Side-chain replacements in a nanobody directed at an AraC/XylS-type protein

The target is an HTH araC/xylS-type domain-containing protein from Pseudomonadota.

Target sequence: MPAGSPAKGAAIRQHGLPDSHARRIARAVAILRADPAQPVSIERLTAAGGMGRSAFHLHFRAITSLSPLQFQKHLRLMEAHRLIRSQG

Starting nanobody, numbered sequentially rather than by an antibody scheme: EVQLVESGGGLVQPGGSLRLSCTTSTSSIRSYAVGWYRQAPGKQRELVASISIGGSTYYADSMKGRFTISRDNARNTVFLEMNNLTTEDTAVYYCNAVRLLEDLSLASYWGQGTQVTVSS

Predicted starting complex, target first:
Amino acid sequence: MPAGSPAKGAAIRQHGLPDSHARRIARAVAILRADPAQPVSIERLTAAGGMGRSAFHLHFRAITSLSPLQFQKHLRLMEAHRLIRSQG
Amino acid sequence: EVQLVESGGGLVQPGGSLRLSCTTSTSSIRSYAVGWYRQAPGKQRELVASISIGGSTYYADSMKGRFTISRDNARNTVFLEMNNLTTEDTAVYYCNAVRLLEDLSLASYWGQGTQVTVSS
């Protein structure tokens, strides 16, 4: 089990039952959120989403409004803000 | 939280056209990526078209050239225009709105669906 809470590693808040591209992208988001500092290969993200590379980038951007790299940058900024606040 | 209402479904003959609307009154639709999905009896729900916050569109291969997704943020509405309908397009159509939250998780909301029936 990951050291982080499974609830905090969850990439999507449940508001319905049907499977969707959002759930597939949420698996990739969970991987990115689990360790923001570590580089993650596009192959690992696409495998988690069960999609080909072109489809993954398209749907990731359509759902999050970010590329996977931009998303990771935001995660790293959130971590930096957390560290700054904890150093005060 | 977001309440989505689909409308515009109904009975139409083959070759006909319909325009579906996905509207919210509880939040601004401009903050969401929106997708139209459909589910025919006995089949899995499938993505038909989606539109990003910035207006970029995607269409499943079988819908290209027949369907058009668009957004009108001032009216809090996302549209799906469907042309040249066939019996294979008969399904319940759902809109799905997704946004990235401040903790970088996704919030996803579904409407209750609108029935489209293509029958002679």
């Amino acid at each position: 089990m990951p050291a982080g809470s499974p609830a905090k590693g969850a990439a999507i808040r449940q508001h319905g039952l049907p499977d969707s591209h959002a759930r597939r992208i949420a698996r990739a988001v969970a991987i990115l959120r689990a360790d923001p500092a570590q580089p993650v290969s596009i192959e690992r993200l696409t495998a988690a989403g069960g999609m080909g590379r072109s489809a993954f980038h398209l749907h990731f951007r359509a759902i999050t409004s970010l590329s996977p790299l931009q998303f990771q940058k935001h995660l790293r900024l959130m971590e930096a803000h957390r560290l700054i606040r904890s150093q005060g | 939280e977001v309440q989505l209402v689909e409308s515009g479904g109904g009975l139409v003959q083959p070759g006909g056209s319909l325009r579906l609307s996905c509207t919210t009154s509880t939040s601004s639709i401009r903050s969401y990526a929106v997708g139209w999905y459909r589910q025919a009896p006995g089949k899995q729900r499938e993505l038909v078209a989606s539109i990003s916050i910035g207006g970029s569109t995607y269409y499943a291969d079988s819908m290209k050239g027949r369907f058009t997704i668009s957004r009108d943020n001032a009216r809090n509405t996302v549209f799906l225009e469907m042309n040249n309908l066939t019996t294979e397009d008969t399904a319940v159509y759902y809109c799905n709105a997704v946004r990235l939250l401040e903790d970088l998780s996704l919030a996803s909301y579904w409407g209750q669906g609108t029935q489209v029936t293509v029958s002679s």

All structures and effects on binding described here are computed, not measured.

(1) The first candidate carries Y58N in the nanobody's CDR2, where the tyrosine rests against target L58 and H59. For this variant, the predicted strength of binding shrinks. No reliable pose emerges, so the asparagine's contacts are unknown, but a small amide probably cannot cover this helical surface as the ring does. The starting design remains the current lead.

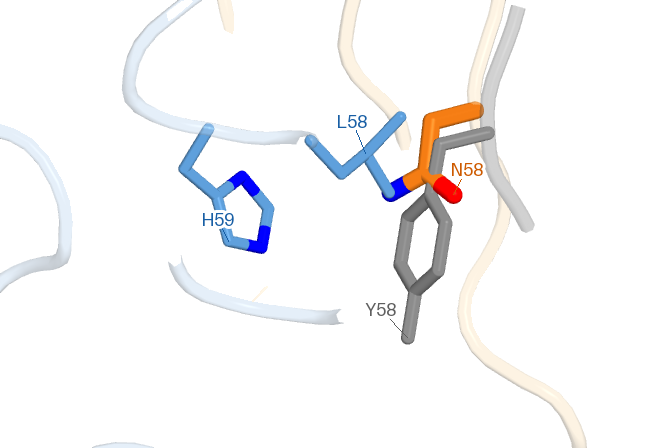
Y58N beside target L58 and H59, with the old side chain in gray, the new one in orange and target residues in blue. Only one of the repeated predictions is pictured each time, with dashes for its possible hydrogen bonds; only those that persist from model to model count as bonds in the text.

(2) S52V replaces a CDR2 serine that lies against target A62. When it is applied, binding is expected to weaken, and the serine is retained. The complex again cannot be placed with confidence. The site may suit a small polar side chain better than a branched hydrophobic one.

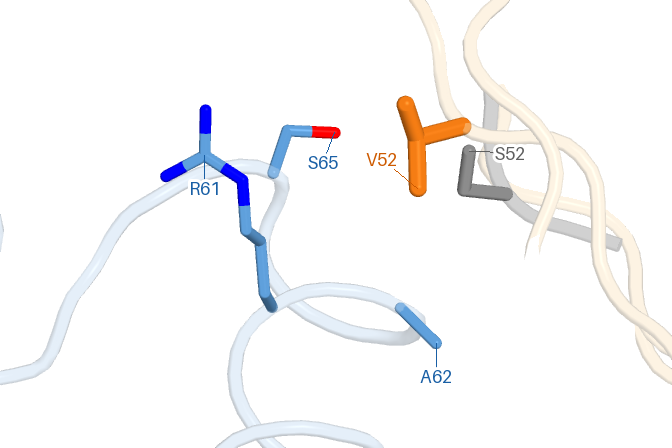
S52V with target R61, A62 and S65.

(3) A33Y alters a CDR1 alanine that only grazes target A62 and I63. Judged against the current lead, it confers greatly improved predicted binding. The tyrosine packs against both residues, while the pose shifts and binder L106 leaves target I12. The ring plausibly fills space that a methyl group leaves open, burying more of the helix's nonpolar surface. This candidate becomes the current lead.

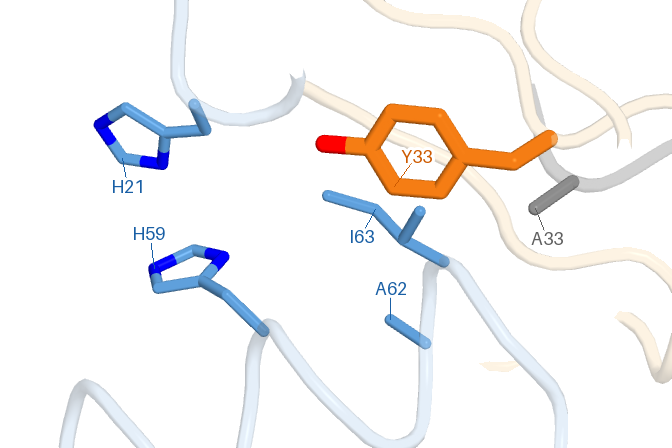
A33Y with target H21, H59, A62 and I63.

(4) S108P changes a CDR3 serine that now makes only marginal contact with target A22. In a word, the predicted result is worse, and the replacement is dropped. In a shifted pose, the proline merely brushes target I12, R13 and L17, although binder W110 gains contact with target I12. Proline restricts the backbone and cannot donate a hydrogen bond, and either property may be costly here.

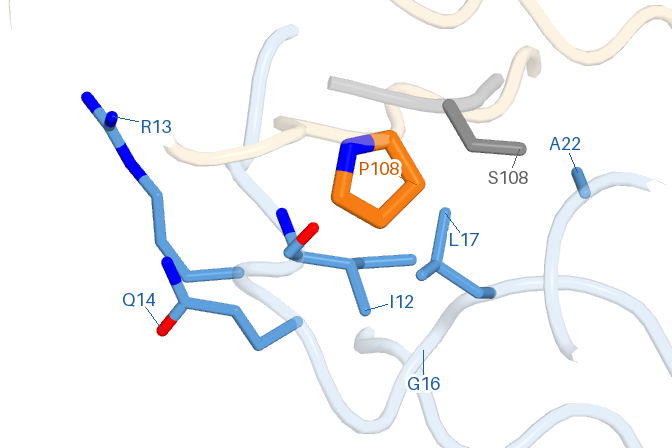
S108P with target I12, R13, L17 and A22.

(5) S108E exchanges the same serine, at the edge of target A22, for glutamate. On the computed evidence, it seems to help binding. The glutamate forms a hydrogen bond to target S20, and as the pose adjusts, binder Q44 takes over from binder R45 against target P18. The longer side chain probably reaches a polar partner that serine cannot. The current lead now carries A33Y and S108E.

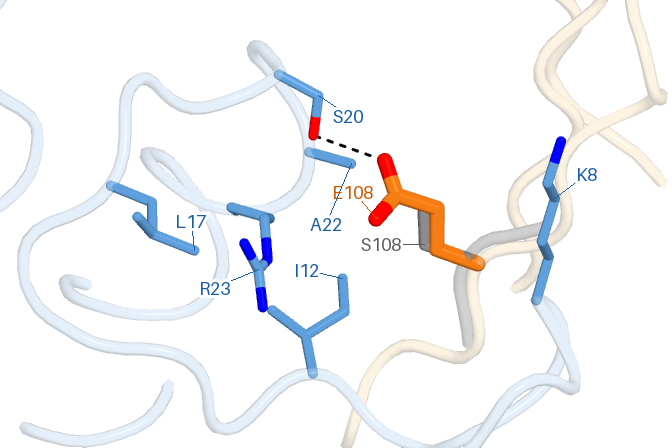
S108E with target K8, S20, A22 and R23.

(6) E102D shortens a CDR3 glutamate that scarcely reaches target M78. For this variant, the predicted strength of binding persists at about the same level. Aspartate makes the same faint contact, suggesting that the length of this peripheral acid matters little. The current lead keeps E102.

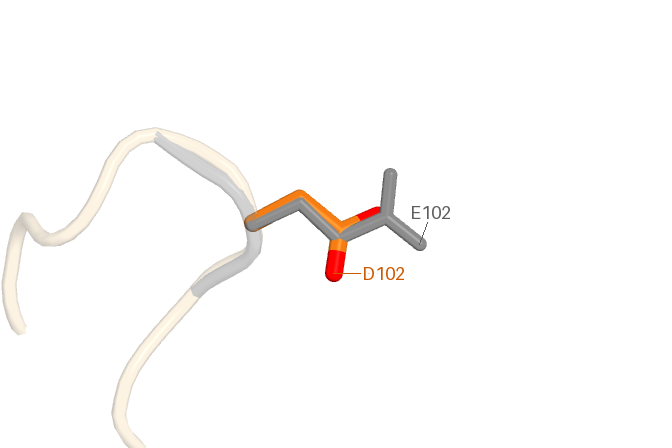
E102D, with no target residue near enough to be drawn.

(7) I53D places an acid in CDR2, where isoleucine lightly touches target S65. When it is applied, the modelled association weakens, and it is not carried forward. Aspartate touches target S65 just as lightly, so the contacts do not explain the loss. An effect of the charge on loop shape or solvation is possible.

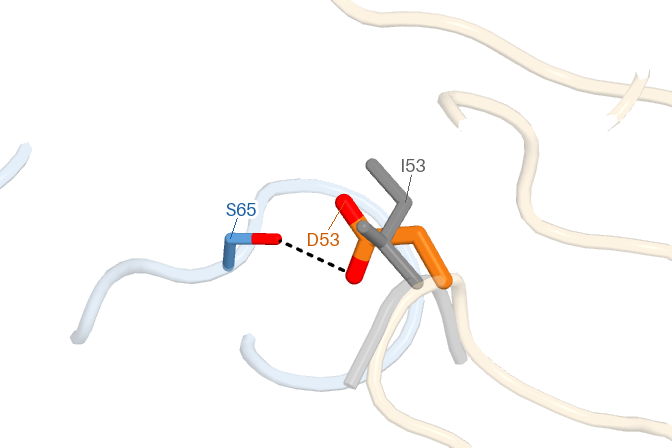
I53D with target S65.

(8) L104G removes a CDR3 side chain that nestles among target F71, H74, L75 and M78. Judged against the current lead, it confers essentially no change in predicted binding. Glycine only skims target V29, R33, F71, L75 and M78. The leucine's packing thus appears to contribute less than its extent suggests, for reasons the contacts do not reveal. The current lead is unchanged.

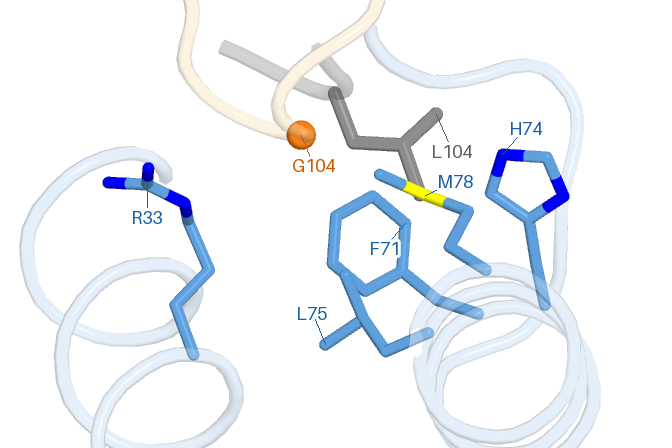
L104G with target R33, F71, H74, L75 and M78.

(9) L100Y enlarges a CDR3 leucine seated against target T64 and F71. Put briefly, the prediction is far worse, and the leucine stays. Tyrosine keeps both partners and adds target V29 and I63, but the pose moves. Binder D103 loses its salt bridge to target R33, and binder L106 trades target I25 and A26 for R23, while binder L104 gains a backbone hydrogen bond to target R33. The ring probably needs more room than the site offers, displacing its neighbours from better interactions.

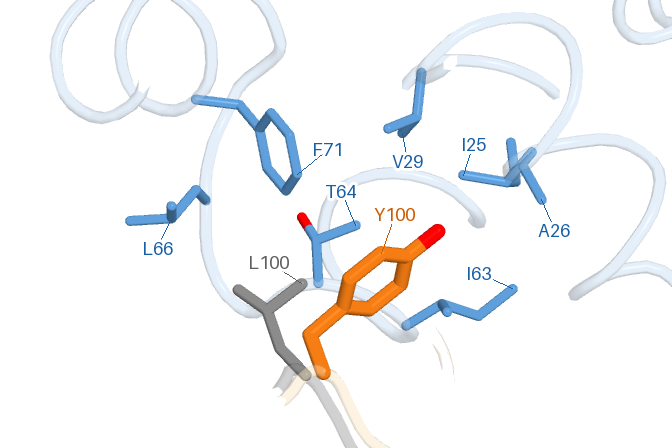
L100Y with target I25, A26, V29, I63, T64 and F71.

(10) V98I adds one carbon to a CDR3 valine that abuts target A22. In the model, it seems to hurt binding severely, and it is set aside. Isoleucine still meets target A22, but in a shifted pose. Framework Y37 loses its hydrogen bond to the backbone of target H21, framework L47 no longer lies against that histidine, and binder L106 leaves target I25. Binder Y58 picks up contact with target H21. The fit is apparently so close that even a conservative enlargement unseats other parts of the interface.

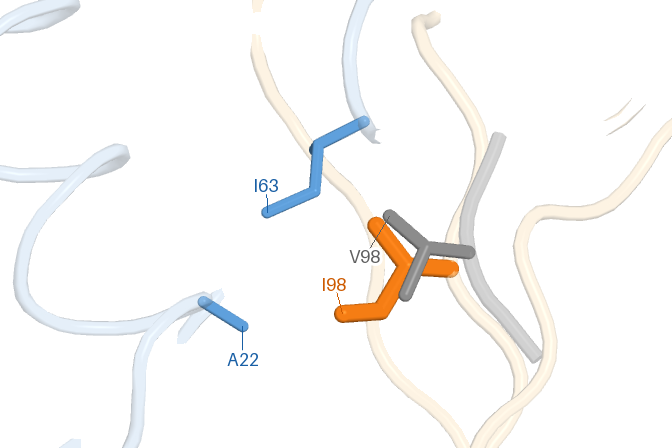
V98I with target A22 and I63.

(11) D103N neutralizes a CDR3 aspartate that engages target R33 through a salt bridge and a backbone hydrogen bond. For this variant, the computed strength of binding holds roughly steady. Asparagine keeps the backbone bond and gives up the salt bridge, so the charge appears dispensable. By inference, losing that bridge is unlikely to explain the L100Y result alone. The current lead keeps D103.

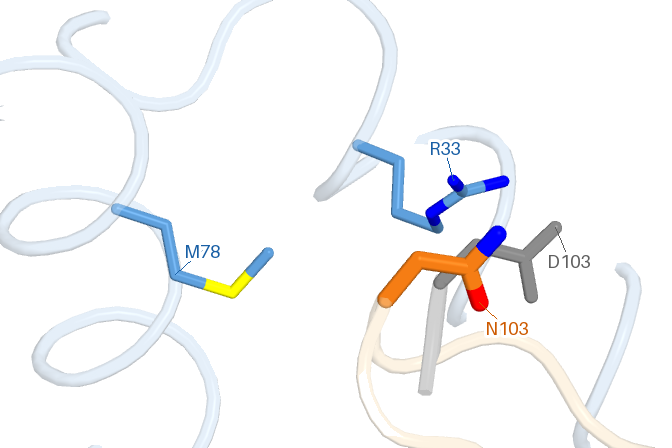
D103N with target R33 and M78.

(12) E108Y substitutes an aromatic ring for the CDR3 glutamate that hydrogen-bonds to target S20. When it is applied, binding is expected to weaken sharply, so the glutamate is retained. Tyrosine loses that bond and makes only glancing contact with target A7, I12, R13, R23 and A26. The pose shifts, binder R45 replaces Q44 against target P18, and binder Y109 meets target A11. Of the four residues tried here, only glutamate bonds to target S20, which suggests that a well-placed polar interaction outweighs diffuse contact.

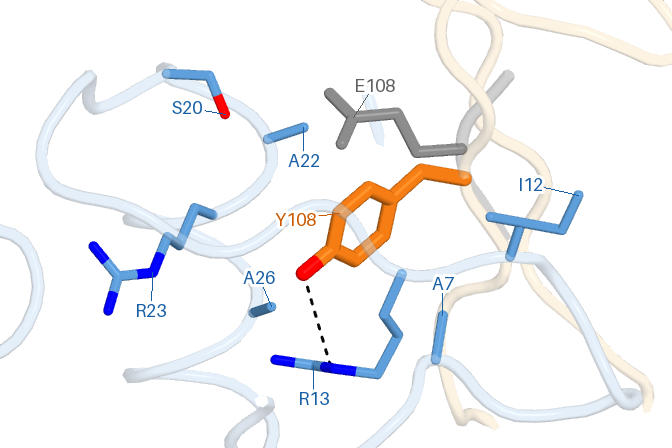
E108Y with target A7, I12, R13, S20, R23 and A26.

(13) L104K introduces a positive charge where the CDR3 leucine meets target F71, H74, L75 and M78. Judged against the current lead, it confers no appreciable change in modelled binding and is not adopted. Lysine still lies along target F71, L75 and M78, presumably using its hydrocarbon stem. Together with the glycine result, this points to a permissive position.

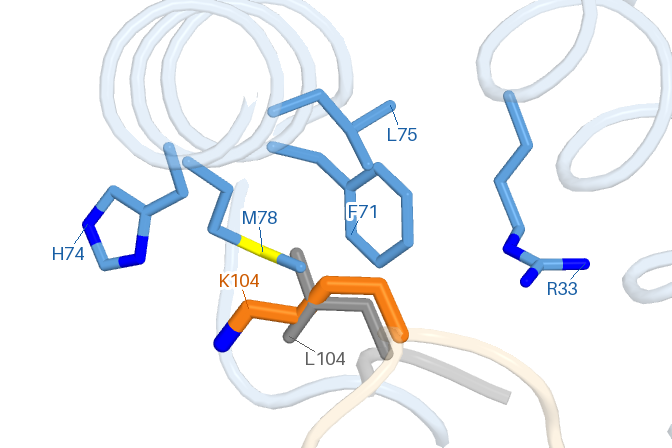
L104K with target R33, F71, H74, L75 and M78.

(14) S52R puts a long, charged side chain in place of the CDR2 serine next to target A62. In short, the computed outcome is much worse, and the current lead stands. Arginine maintains contact with target A62, but the nanobody shifts and its Q44 parts from target P18. As with valine earlier, a side chain larger than serine seems hard to accommodate.

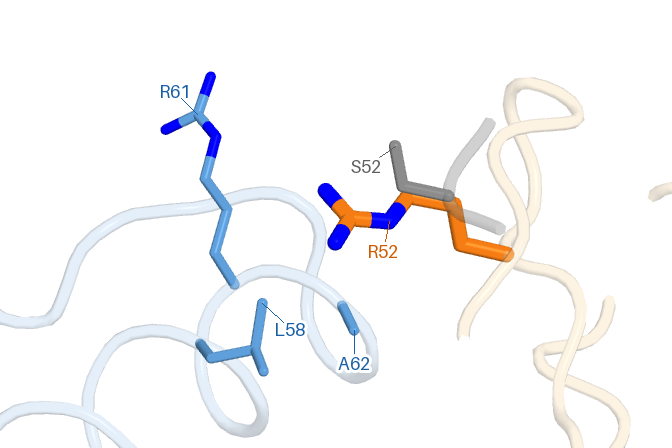
S52R with target L58, R61 and A62.

(15) Y109V changes a CDR3 tyrosine that has no persistent contact with the target. By prediction, it seems to hurt binding, and the tyrosine is kept. Valine has no stable partner either, yet binder L104 loses contact with target M78. Given the tolerance at position 104, that loss is a poor explanation, and an indirect effect on loop conformation is more plausible.

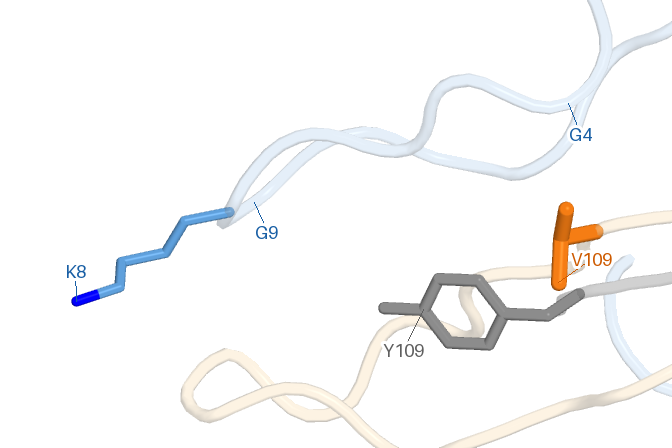
Y109V with target G4, K8 and G9.

(16) Y109H replaces the same unengaged tyrosine with histidine. For this variant, the expected strength of binding stays about the same, as does the current lead. Histidine also forms no lasting contact with the target. The contrast with valine suggests that a flat ring supports the loop better than a β-branched side chain.

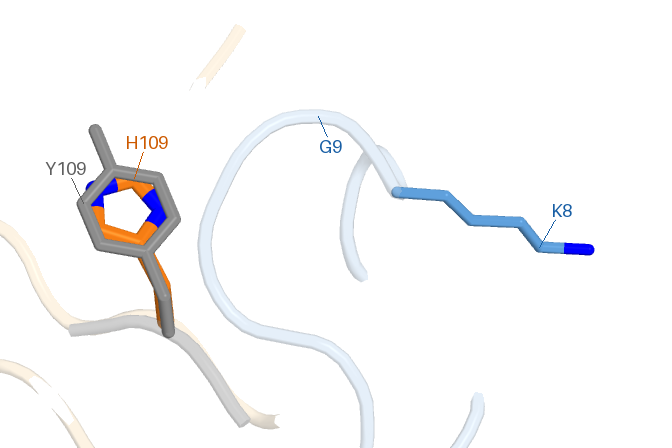
Y109H with target K8 and G9.

(17) S52V is tried again, now alongside A33Y and S108E, with the original serine still against target A62. When it is applied, predicted binding weakens greatly, and the replacement is discarded. Valine keeps the contact with target A62, but the pose moves and binder Q44 leaves target P18, as it does with arginine. Every replacement tried at this position is consistent with a need for serine's small size, its hydroxyl, or both.

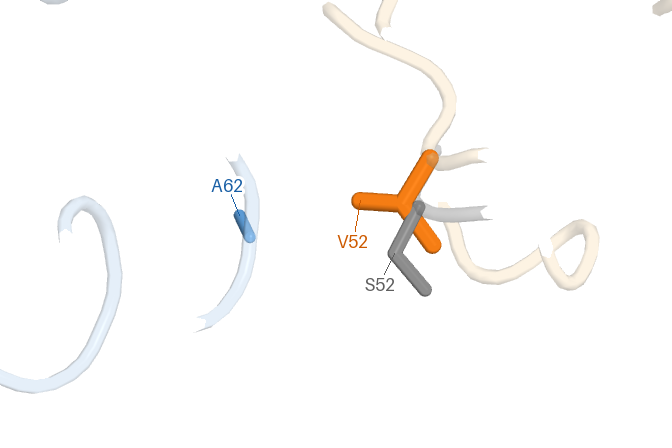
S52V with target A62.

The best design overall carries A33Y and S108E. Its modelled interface is confident, and it is predicted to bind far better than the starting nanobody.

Final sequence: EVQLVESGGGLVQPGGSLRLSCTTSTSSIRSYYVGWYRQAPGKQRELVASISIGGSTYYADSMKGRFTISRDNARNTVFLEMNNLTTEDTAVYYCNAVRLLEDLSLAEYWGQGTQVTVSS

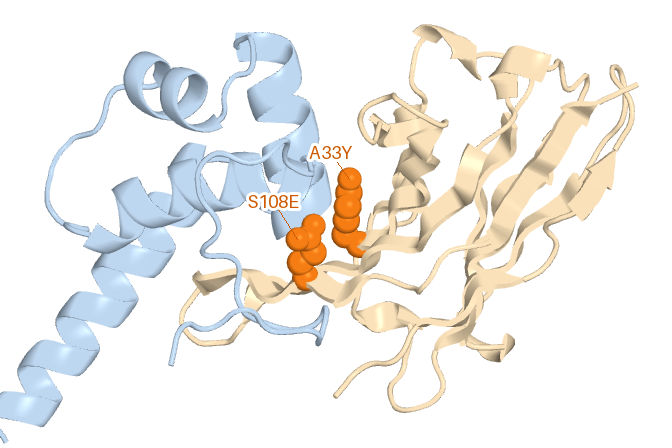
The whole final complex, with the target in pale blue, the binder in pale orange and the side chains that differ from the start as orange spheres.

For this target, the predictions favor a tyrosine at binder position 33 to cover target A62 and I63, and a glutamate at 108 to hydrogen-bond with target S20. They also favor keeping the binder's small S52 against target A62, its aromatic Y58 on target L58 and H59, its compact V98 on target A22 and its aliphatic L100 on target T64 and F71. In the preferred pose, framework Y37, Q44, L47 and W110 meet target P18, S20 and H21, and binder L106 covers target I25, A26 and I63, although none of these binder positions is varied directly.

The predictions tolerate a shorter acid at binder position 102, loss of charge at 103, glycine or lysine at 104 and histidine at 109. They disfavor added bulk at 52, 98 and 100, aspartate at 53, asparagine at 58, proline or tyrosine at 108 and valine at 109. Overall, they reward a larger side chain where it turns a marginal contact into firm packing or a hydrogen bond, and penalize it where the fit already appears close.